The target is a STAS domain-containing protein from Streptomyces.

Target sequence: MTYLPTDLTVTVRSTHPHALHLAVAGDLDYESARQFTHDTNQALDAHRQEHGPVLQDLHLDFSRLTGIDSSALSALLLLHRRTHPAGTTLHLEQQPTYMTRILELTGIADHLTRDARTLSAPGGELDEQTETASAP

Starting minibinder sequence: MPFTPQEWRQARELTRHTKANAIEKGEPAEVQRLIALMERGVDENDARAYYRAAKGVSEILKRYAAQ

Predicted complex (target, then binder):
């Protein structure tokens, strides 16, 4: 699979057996969403390899984010789908105001917040195909 | 890069929720027009139209935040 270089960066800021801090800089959009998913998965894989499956909190710092669109929201949902079954809480920190507004506008902020209380990978998702299949 | 079927399902569901929220909160007409373009992109399986409109929403919200 081929993708163009992007100006998105994901950097490990600190690591601990129970907490992993990543910084996200640049534009998180259609062209960079795959890079975001790859880099966050790689950081999670490295943490699990080093410490085992004991990560409790994944912190993403968006203070250097310069843009985000709906493709990035899909990448955040994919990250959540990985962290939730592992018992890892996803924290989206230092959001620029426009990111907060986009997450509210799309309903993703409520989904991610409510999932701290009602996390069930198949049932509560904004885009869950299983819900449609079970409707009739 | 074309969307997979799962990506289209996600785009459709996100667009549906976004449209409903924008109406409920009374978002400006220019935001609601871009959401309608997102919806059209989903309905026509036009990924370029979809992401262009979605980026437009982000740009408008960034402009509002700078004011």

All structures and binding effects described here are computed predictions, not measurements.

## Mutant 1: position 18

In the presence of p.Thr18Val, predicted binding to the target appears diminished. Thr18, in the binder's first helix, rests against target Leu105; with valine, the binder cannot be placed reliably. The two side chains are nearly the same shape, which suggests that threonine's hydroxyl matters. The starting sequence remains the working design.

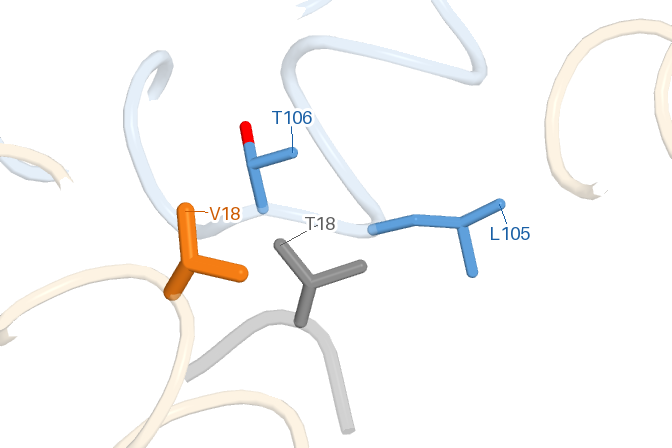
Replacement p.Thr18Val beside target Leu105 and Thr106, with the old side chain gray, the new one orange and target residues blue. The close-ups each come from a single predicted structure, whose polar contacts are dashed; some don't hold up in repeat predictions, and the text doesn't count them.

## Mutant 2: positions 35, 41 and 58

Predicted binding under p.Ile35Val/p.Gly41Ala/p.Ser58Ile is greatly improved. Binder positions 35 and 41, in helix 2, have no lasting target contact before or after. In helix 3, Ser58 hydrogen-bonds to the backbone of target Ile68, whereas Ile58 lies against target Asp69, Tyr98 and Ile102.

Covering this largely nonpolar patch plausibly outweighs the losses: binder Met1 and Phe3 leave target Tyr30, and binder Lys62 loses its hydrogen bond to target Thr66. No replacement is tested alone, however, and all three enter the working design.

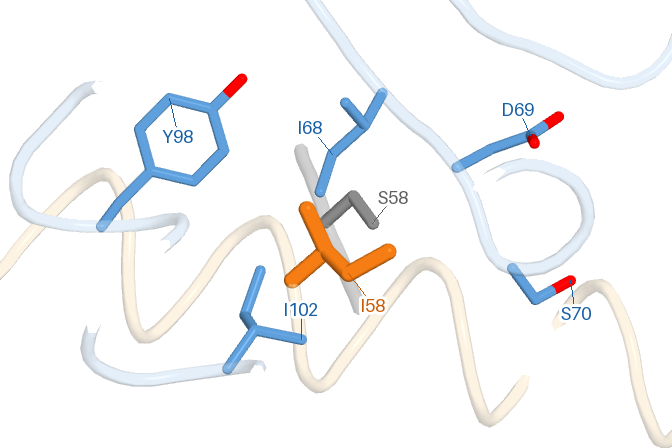
Replacement p.Ser58Ile with target Ile68, Asp69, Ser70, Tyr98 and Ile102.

## Mutant 3: position 61

Modelled binding by the p.Leu61Gly mutant far surpasses that of the working design. Leu61 in binder helix 3 presses on target Arg101 and Ile102, which glycine only grazes. Elsewhere, binder Glu7 gains a salt bridge to target Arg34, binder His17 meets target His111, and the backbones of binder Thr18 and target Thr106 form a hydrogen bond. Some packing on target Leu105 and Tyr98 is lost.

A side chain can touch the target and still be in the way: removing this one may let helix 1 settle better. Gly61 is carried forward.

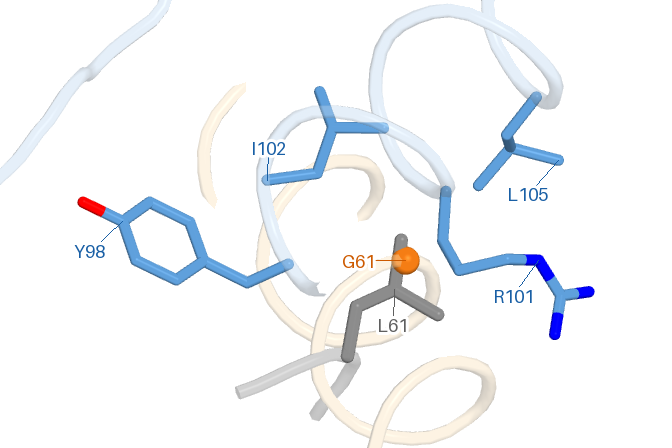
Replacement p.Leu61Gly near target Tyr98, Arg101, Ile102 and Leu105.

## Mutant 4: positions 17, 21 and 51

With p.His17Ser/p.Asn21His/p.Tyr51Asn, computed binding appears essentially unaffected. In binder helix 1, Ser17 trades packing on target Leu77 and His111 for a hydrogen bond to the Thr106 backbone, while His21 keeps asparagine's bond to the backbone of target Glu104 but not Leu105. In helix 3, Asn51 gives up target Tyr30 and Asp69. Gains and losses may cancel, and the working design stays.

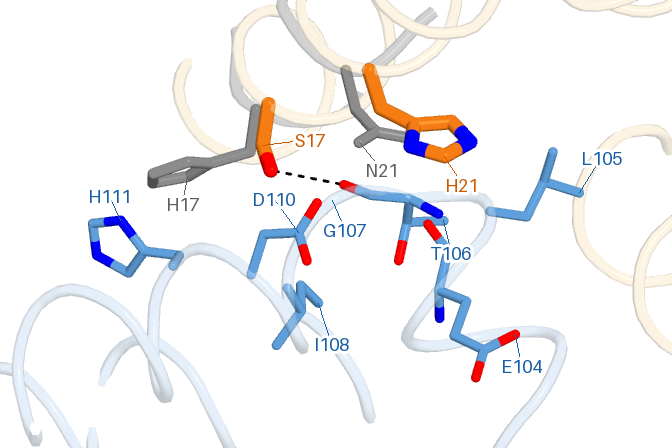
Replacements p.Asn21His/p.His17Ser with target Glu104 through Ile108, Asp110 and His111.

## Mutant 5: position 65

Binding under p.Ala65Ile is predicted to be roughly preserved. Near the end of binder helix 3, alanine fits against target Thr97, Tyr98 and Arg101, while isoleucine merely brushes Arg101. A larger hydrophobic side chain does not automatically buy more contact, and Ala65 is retained.

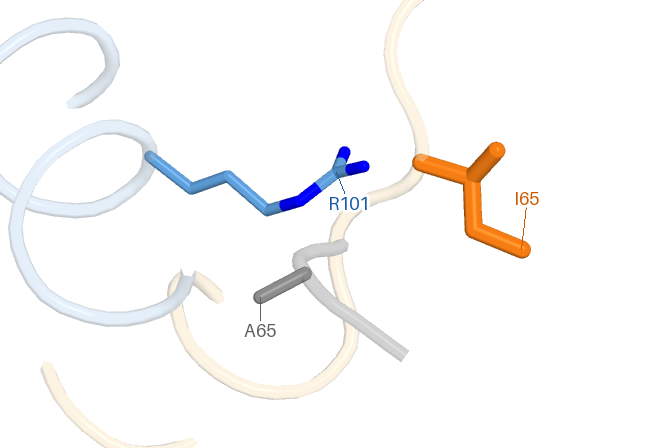
Replacement p.Ala65Ile beside target Arg101, with the old binder laid onto the new pose.

## Mutant 6: positions 7, 27 and 57

Predicted binding by p.Glu7Asp/p.Glu27Arg/p.Val57Phe falls far behind that of the working design. Binder Asp7, in helix 1, keeps the salt bridge to target Arg34, and Arg27, in a binder loop, adds a hydrogen bond to the backbone of target Glu104. In helix 3, Val57 touches target Leu105, but Phe57 meets Thr106 instead, and binder Val31 and Asn21 also lose contacts with Leu105. The ring may disturb the fit there, though its effect is not isolated. None is kept.

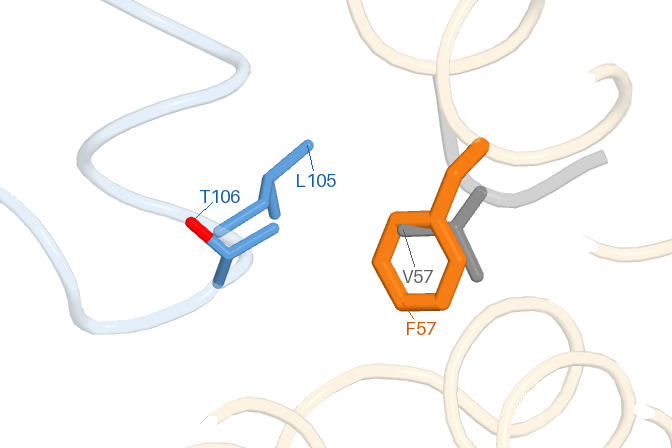
Replacement p.Val57Phe with target Leu105 and Thr106.

## Mutant 7: positions 17, 21 and 57

In the presence of p.His17Gln/p.Asn21Arg/p.Val57Tyr, modelled binding appears sharply diminished. These replacements alter helix 1 residues that meet target Leu77, His111 and the Glu104–Leu105 backbone, along with a helix 3 partner of target Leu105. No dependable arrangement of the complex emerges, so crowding by arginine or tyrosine is only a guess. The working design is unchanged.

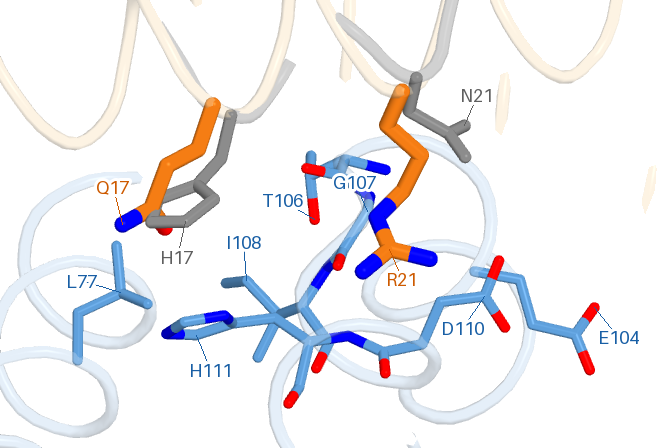
Replacements p.Asn21Arg/p.His17Gln laid onto the earlier design's pose, near target Leu77, Glu104, Thr106 and His111.

## Mutant 8: positions 11, 14 and 18

Computed binding under p.Ala11Pro/p.Leu14Ile/p.Thr18Tyr is severely impaired. All three sit in binder helix 1, where Ala11 skims target Ser74, Leu14 nestles among target Ser70, Leu73, Leu77, Thr106 and Ile108, and Thr18 meets target Thr106. The mutant's placement is uncertain. Proline could break the helix, isoleucine branches differently from leucine, and tyrosine is much larger than threonine, so any could be responsible. All are dropped.

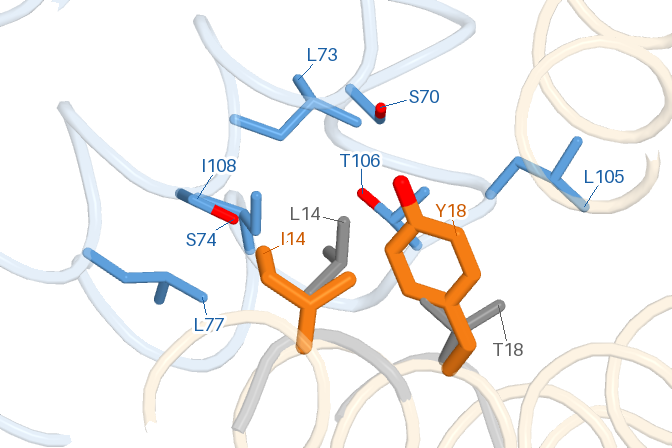
Replacements p.Leu14Ile/p.Thr18Tyr laid onto the earlier design's pose, near target Leu73, Leu77, Thr106 and Ile108.

## Mutant 9: position 62

Binding by the p.Lys62Leu mutant is predicted to trail that of the working design by a wide margin. Lys62, in binder helix 3, hardly reaches target Tyr98 and Ile102, whereas leucine sits against both. That looks favorable, so the contacts do not explain the result. Lysine's charge may serve a purpose beyond direct contact, and Lys62 stays.

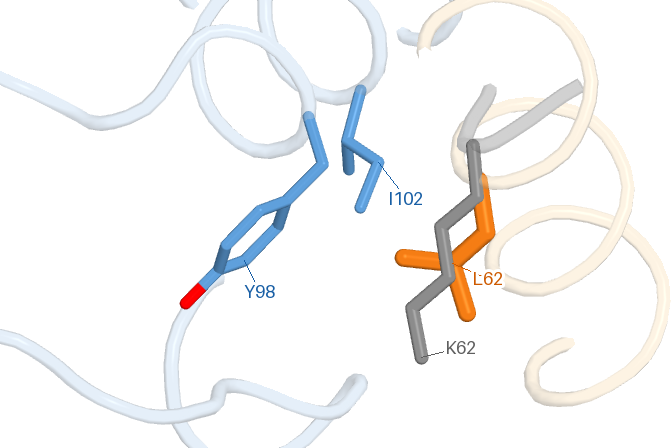
Replacement p.Lys62Leu beside target Tyr98 and Ile102.

## Mutant 10: positions 7, 13 and 58

With p.Glu7Arg/p.Glu13Lys/p.Ile58Tyr, predicted binding appears much diminished. Glu7 and Glu13 of binder helix 1 pair with target Arg34 and Arg81, respectively, and Ile58 of helix 3 contacts target Asp69, Ser70, Leu73 and Ile102. The mutant has no well-defined position on the target. Reversed charges could repel the arginines, and tyrosine could overfill its site, but these causes cannot be separated. Nothing is carried forward.

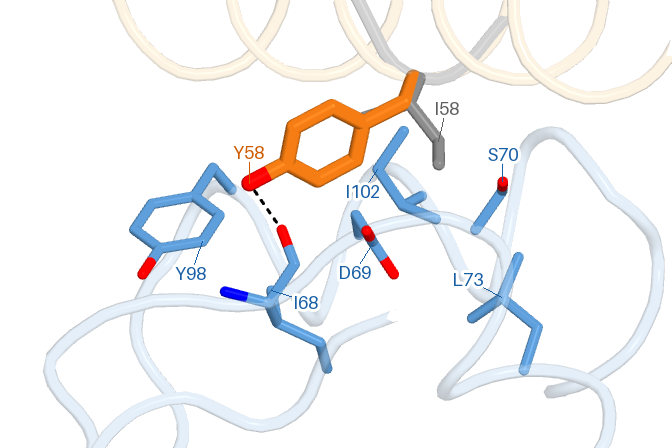
Replacement p.Ile58Tyr with target Asp69, Ser70, Leu73, Tyr98 and Ile102.

## Mutant 11: position 18

Modelled binding under p.Thr18Asn is strongly impaired. Thr18 in binder helix 1 now lies against target Thr106, and their backbones are hydrogen-bonded; asparagine yields no trustworthy complex. Valine offers similar shape and asparagine offers polarity, yet neither suffices, suggesting that the site needs threonine's combination of the two. Thr18 remains.

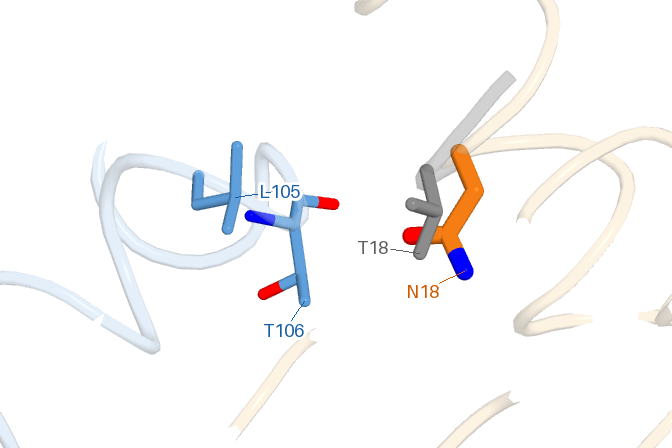
Replacement p.Thr18Asn laid onto the earlier design's pose, beside target Leu105 and Thr106.

## Mutant 12: position 54

Computed binding by the p.Ala54Leu mutant resembles that of the working design. In binder helix 3, leucine firms up alanine's faint contact with target Ser70, and binder His17 gains target Gly107 and Ile108. Meanwhile, salt bridges to target Arg34 and Asp110 disappear, as does packing on target Ser74. The exchange seems even, and Ala54 is kept.

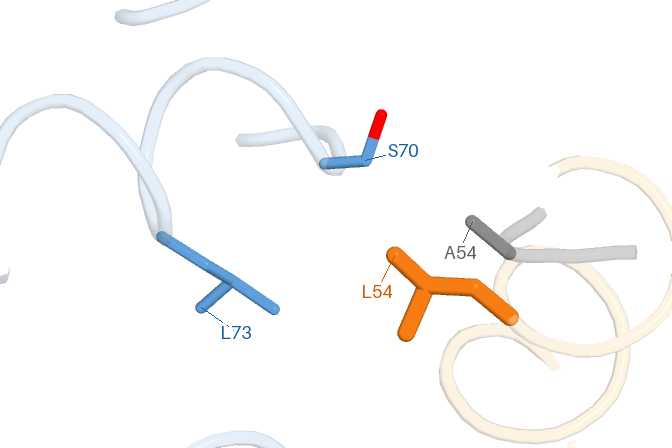
Replacement p.Ala54Leu near target Ser70 and Leu73.

## Mutant 13: position 27

In the presence of p.Glu27Trp, predicted binding appears largely unaffected. Glu27, in the loop after binder helix 1, leans on target Leu105. Tryptophan does likewise and adds a hydrogen bond to that residue's backbone. The loop seems to have room for bulk without profiting from it, and the working design keeps Glu27.

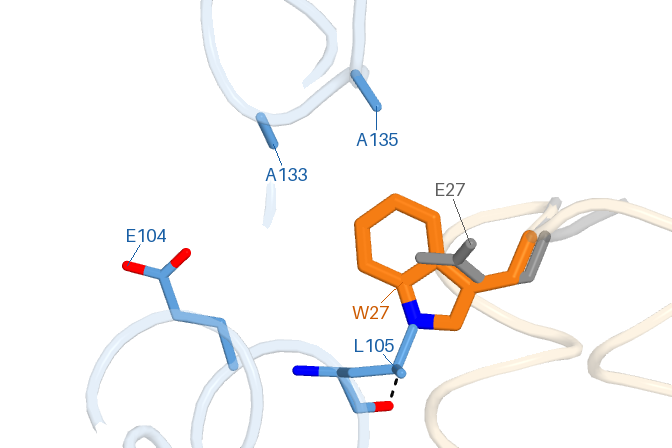
Replacement p.Glu27Trp with target Glu104, Leu105, Ala133 and Ala135, the old binder laid onto the new pose.

## Mutant 14: positions 17, 24 and 64

Binding under p.His17Glu/p.Glu24Ser/p.Tyr64Phe is expected to be about preserved. In binder helix 1, Glu17 loses histidine's contact with target Leu77 but hydrogen-bonds to target His111, and position 24 has no persistent partner either way. In helix 3, Phe64 retains packing on target Arg101 and Leu105 without the hydrogen bond to Arg101. These positions look fairly tolerant, at least together, but no replacement is adopted.

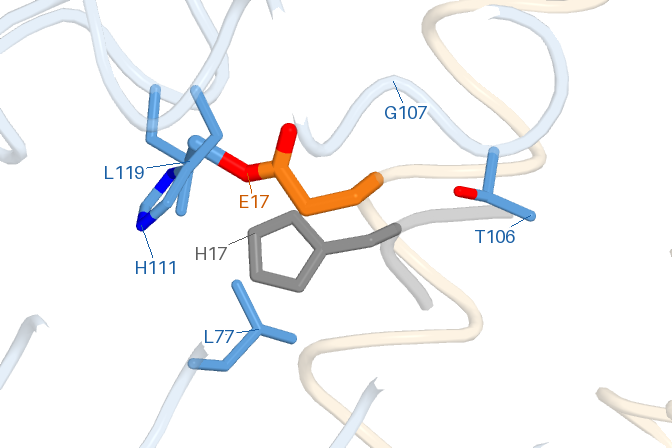
Replacement p.His17Glu with target Leu77, Thr106, Gly107, His111 and Leu119.

## Mutant 15: position 21

Modelled binding by the p.Asn21Leu mutant lags far behind that of the working design. Asn21 in binder helix 1 hydrogen-bonds to the backbone of target Glu104 and Leu105. Leucine touches target Leu105 and Gly107 but has no polar group to offer, and binder Lys25 loses its salt bridge to target Asp110.

Covering backbone polar groups without a partner is probably costly. This fits mutant 4, where His21 still bonds to that backbone and is tolerated. Asn21 stays.

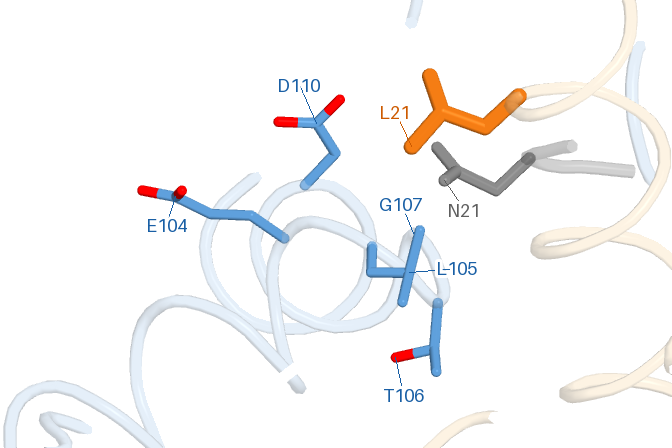
Replacement p.Asn21Leu beside target Glu104 through Gly107 and Asp110.

## Mutant 16: positions 6, 44 and 64

With p.Gln6Leu/p.Glu44Arg/p.Tyr64Arg, computed binding appears enhanced. In the binder, Leu6 of helix 1 loses a glancing contact with target Leu78, and position 44 of helix 2 has no stable contact before or after. Arg64 of helix 3 still rests on target Arg101, but without the hydrogen bond or the contact with target Leu105.

Binder Glu7 switches from target Arg34 to Tyr30, binder His17 gains target Ile108, and polar links to target Asp69 and Asp110 lapse. These mixed shifts do not clearly explain the gain. All three replacements join the working design, with none credited individually.

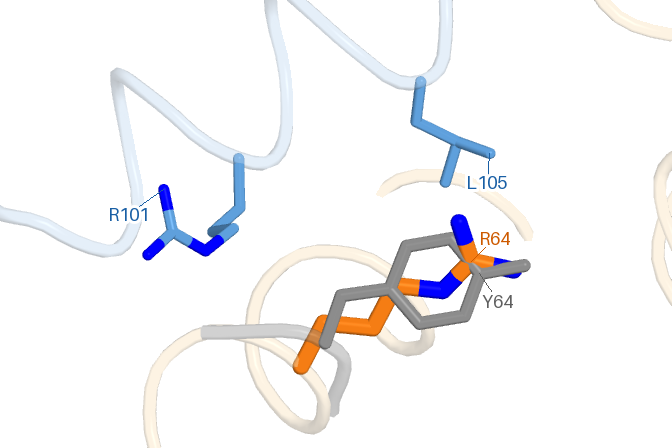
Replacement p.Tyr64Arg near target Arg101 and Leu105.

## Mutant 17: position 58

Predicted binding under p.Ile58Met is essentially preserved. In the current working design, Ile58 of helix 3 contacts target Asp69 and Ile102; methionine also reaches target Ser70 and Leu73. A flexible nonpolar chain evidently fits, though the cost of ordering it may offset its extra reach. Ile58 is retained.

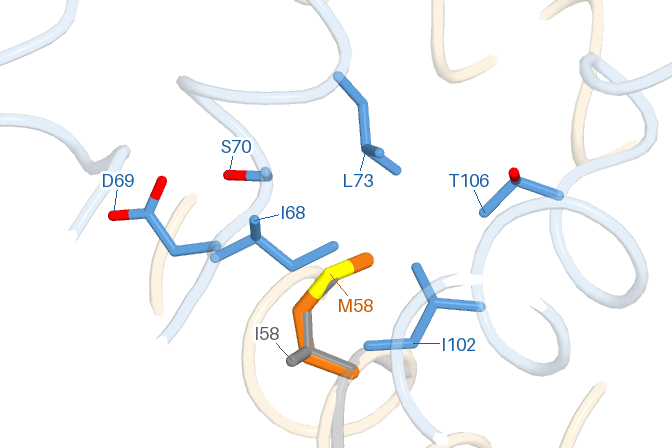
Replacement p.Ile58Met with target Asp69, Ser70, Leu73 and Ile102.

## Mutant 18: positions 13, 27 and 58

Modelled binding by p.Glu13Phe/p.Glu27Asp/p.Ile58Val falls far short of the working design's. Phe13 in binder helix 1 touches target Leu77 and His111 but forfeits the salt bridge to target Arg81. The shorter loop residue Asp27 scarcely reaches target Leu105, while Val58 in helix 3 keeps target Asp69 and Ile102 and adds Ser70. Helix 1 also loses contacts with target Tyr30, Ser70 and Ser74. The missing salt bridge is a plausible cause, though not an isolated one, and the mutant is set aside.

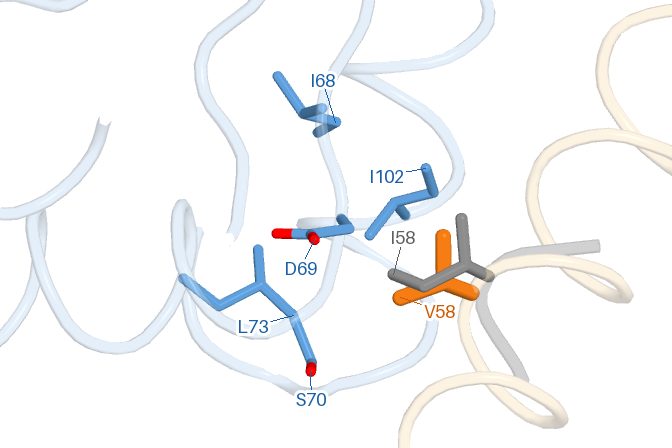
Replacement p.Ile58Val with target Ile68, Asp69, Ser70, Leu73 and Ile102.

## The resulting design

The best design overall carries p.Gln6Leu/p.Ile35Val/p.Gly41Ala/p.Glu44Arg/p.Ser58Ile/p.Leu61Gly/p.Tyr64Arg, from mutants 2, 3 and 16. Its predicted binding is far better than the starting design's, and its interface is modelled with confidence.

Final sequence: MPFTPLEWRQARELTRHTKANAIEKGEPAEVQRLVALMERAVDRNDARAYYRAAKGVIEIGKRRAAQ

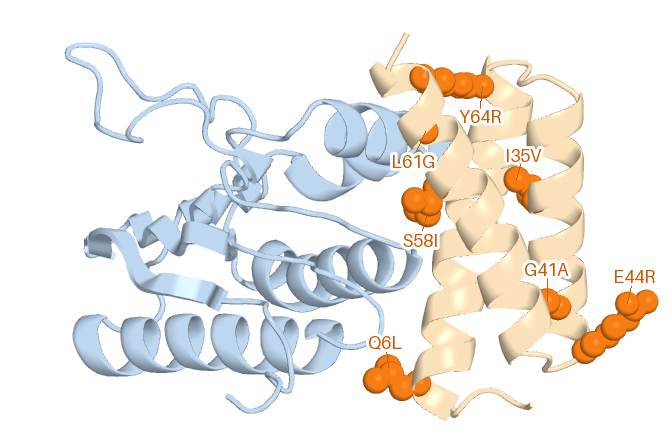
The whole final complex, with the target pale blue, the binder pale orange and side chains that differ from the start as orange spheres.

## What this target wants from a binder

The predictions favor an interface carried by binder helices 1 and 3. In helix 1, the clearest preferences are for threonine at 18, against target Thr106, and a hydrogen-bonding side chain such as asparagine at 21, facing the backbone of target Glu104 and Leu105. Nonpolar Leu14 covers target Leu73 and Leu77, and acidic Glu13 pairs with target Arg81, though both are tested only alongside other replacements.

In helix 3, the predictions favor isoleucine or methionine at 58, against target Ile102, glycine over leucine at 61, and lysine over leucine at 62. Binder Val57 and Ile60, with Val31 and Glu27, surround target Leu105. Binder positions 17, 27, 54 and 65 accept some variation without predicted gain.

The predictions argue against valine or asparagine at 18 and leucine at 21. Less directly, they disfavor aromatic rings at 57, tyrosine at 58, proline within helix 1 and loss of the acid at 13. Added hydrophobic bulk alone is not rewarded: the modelled target prefers a close fit that keeps the key polar groups paired.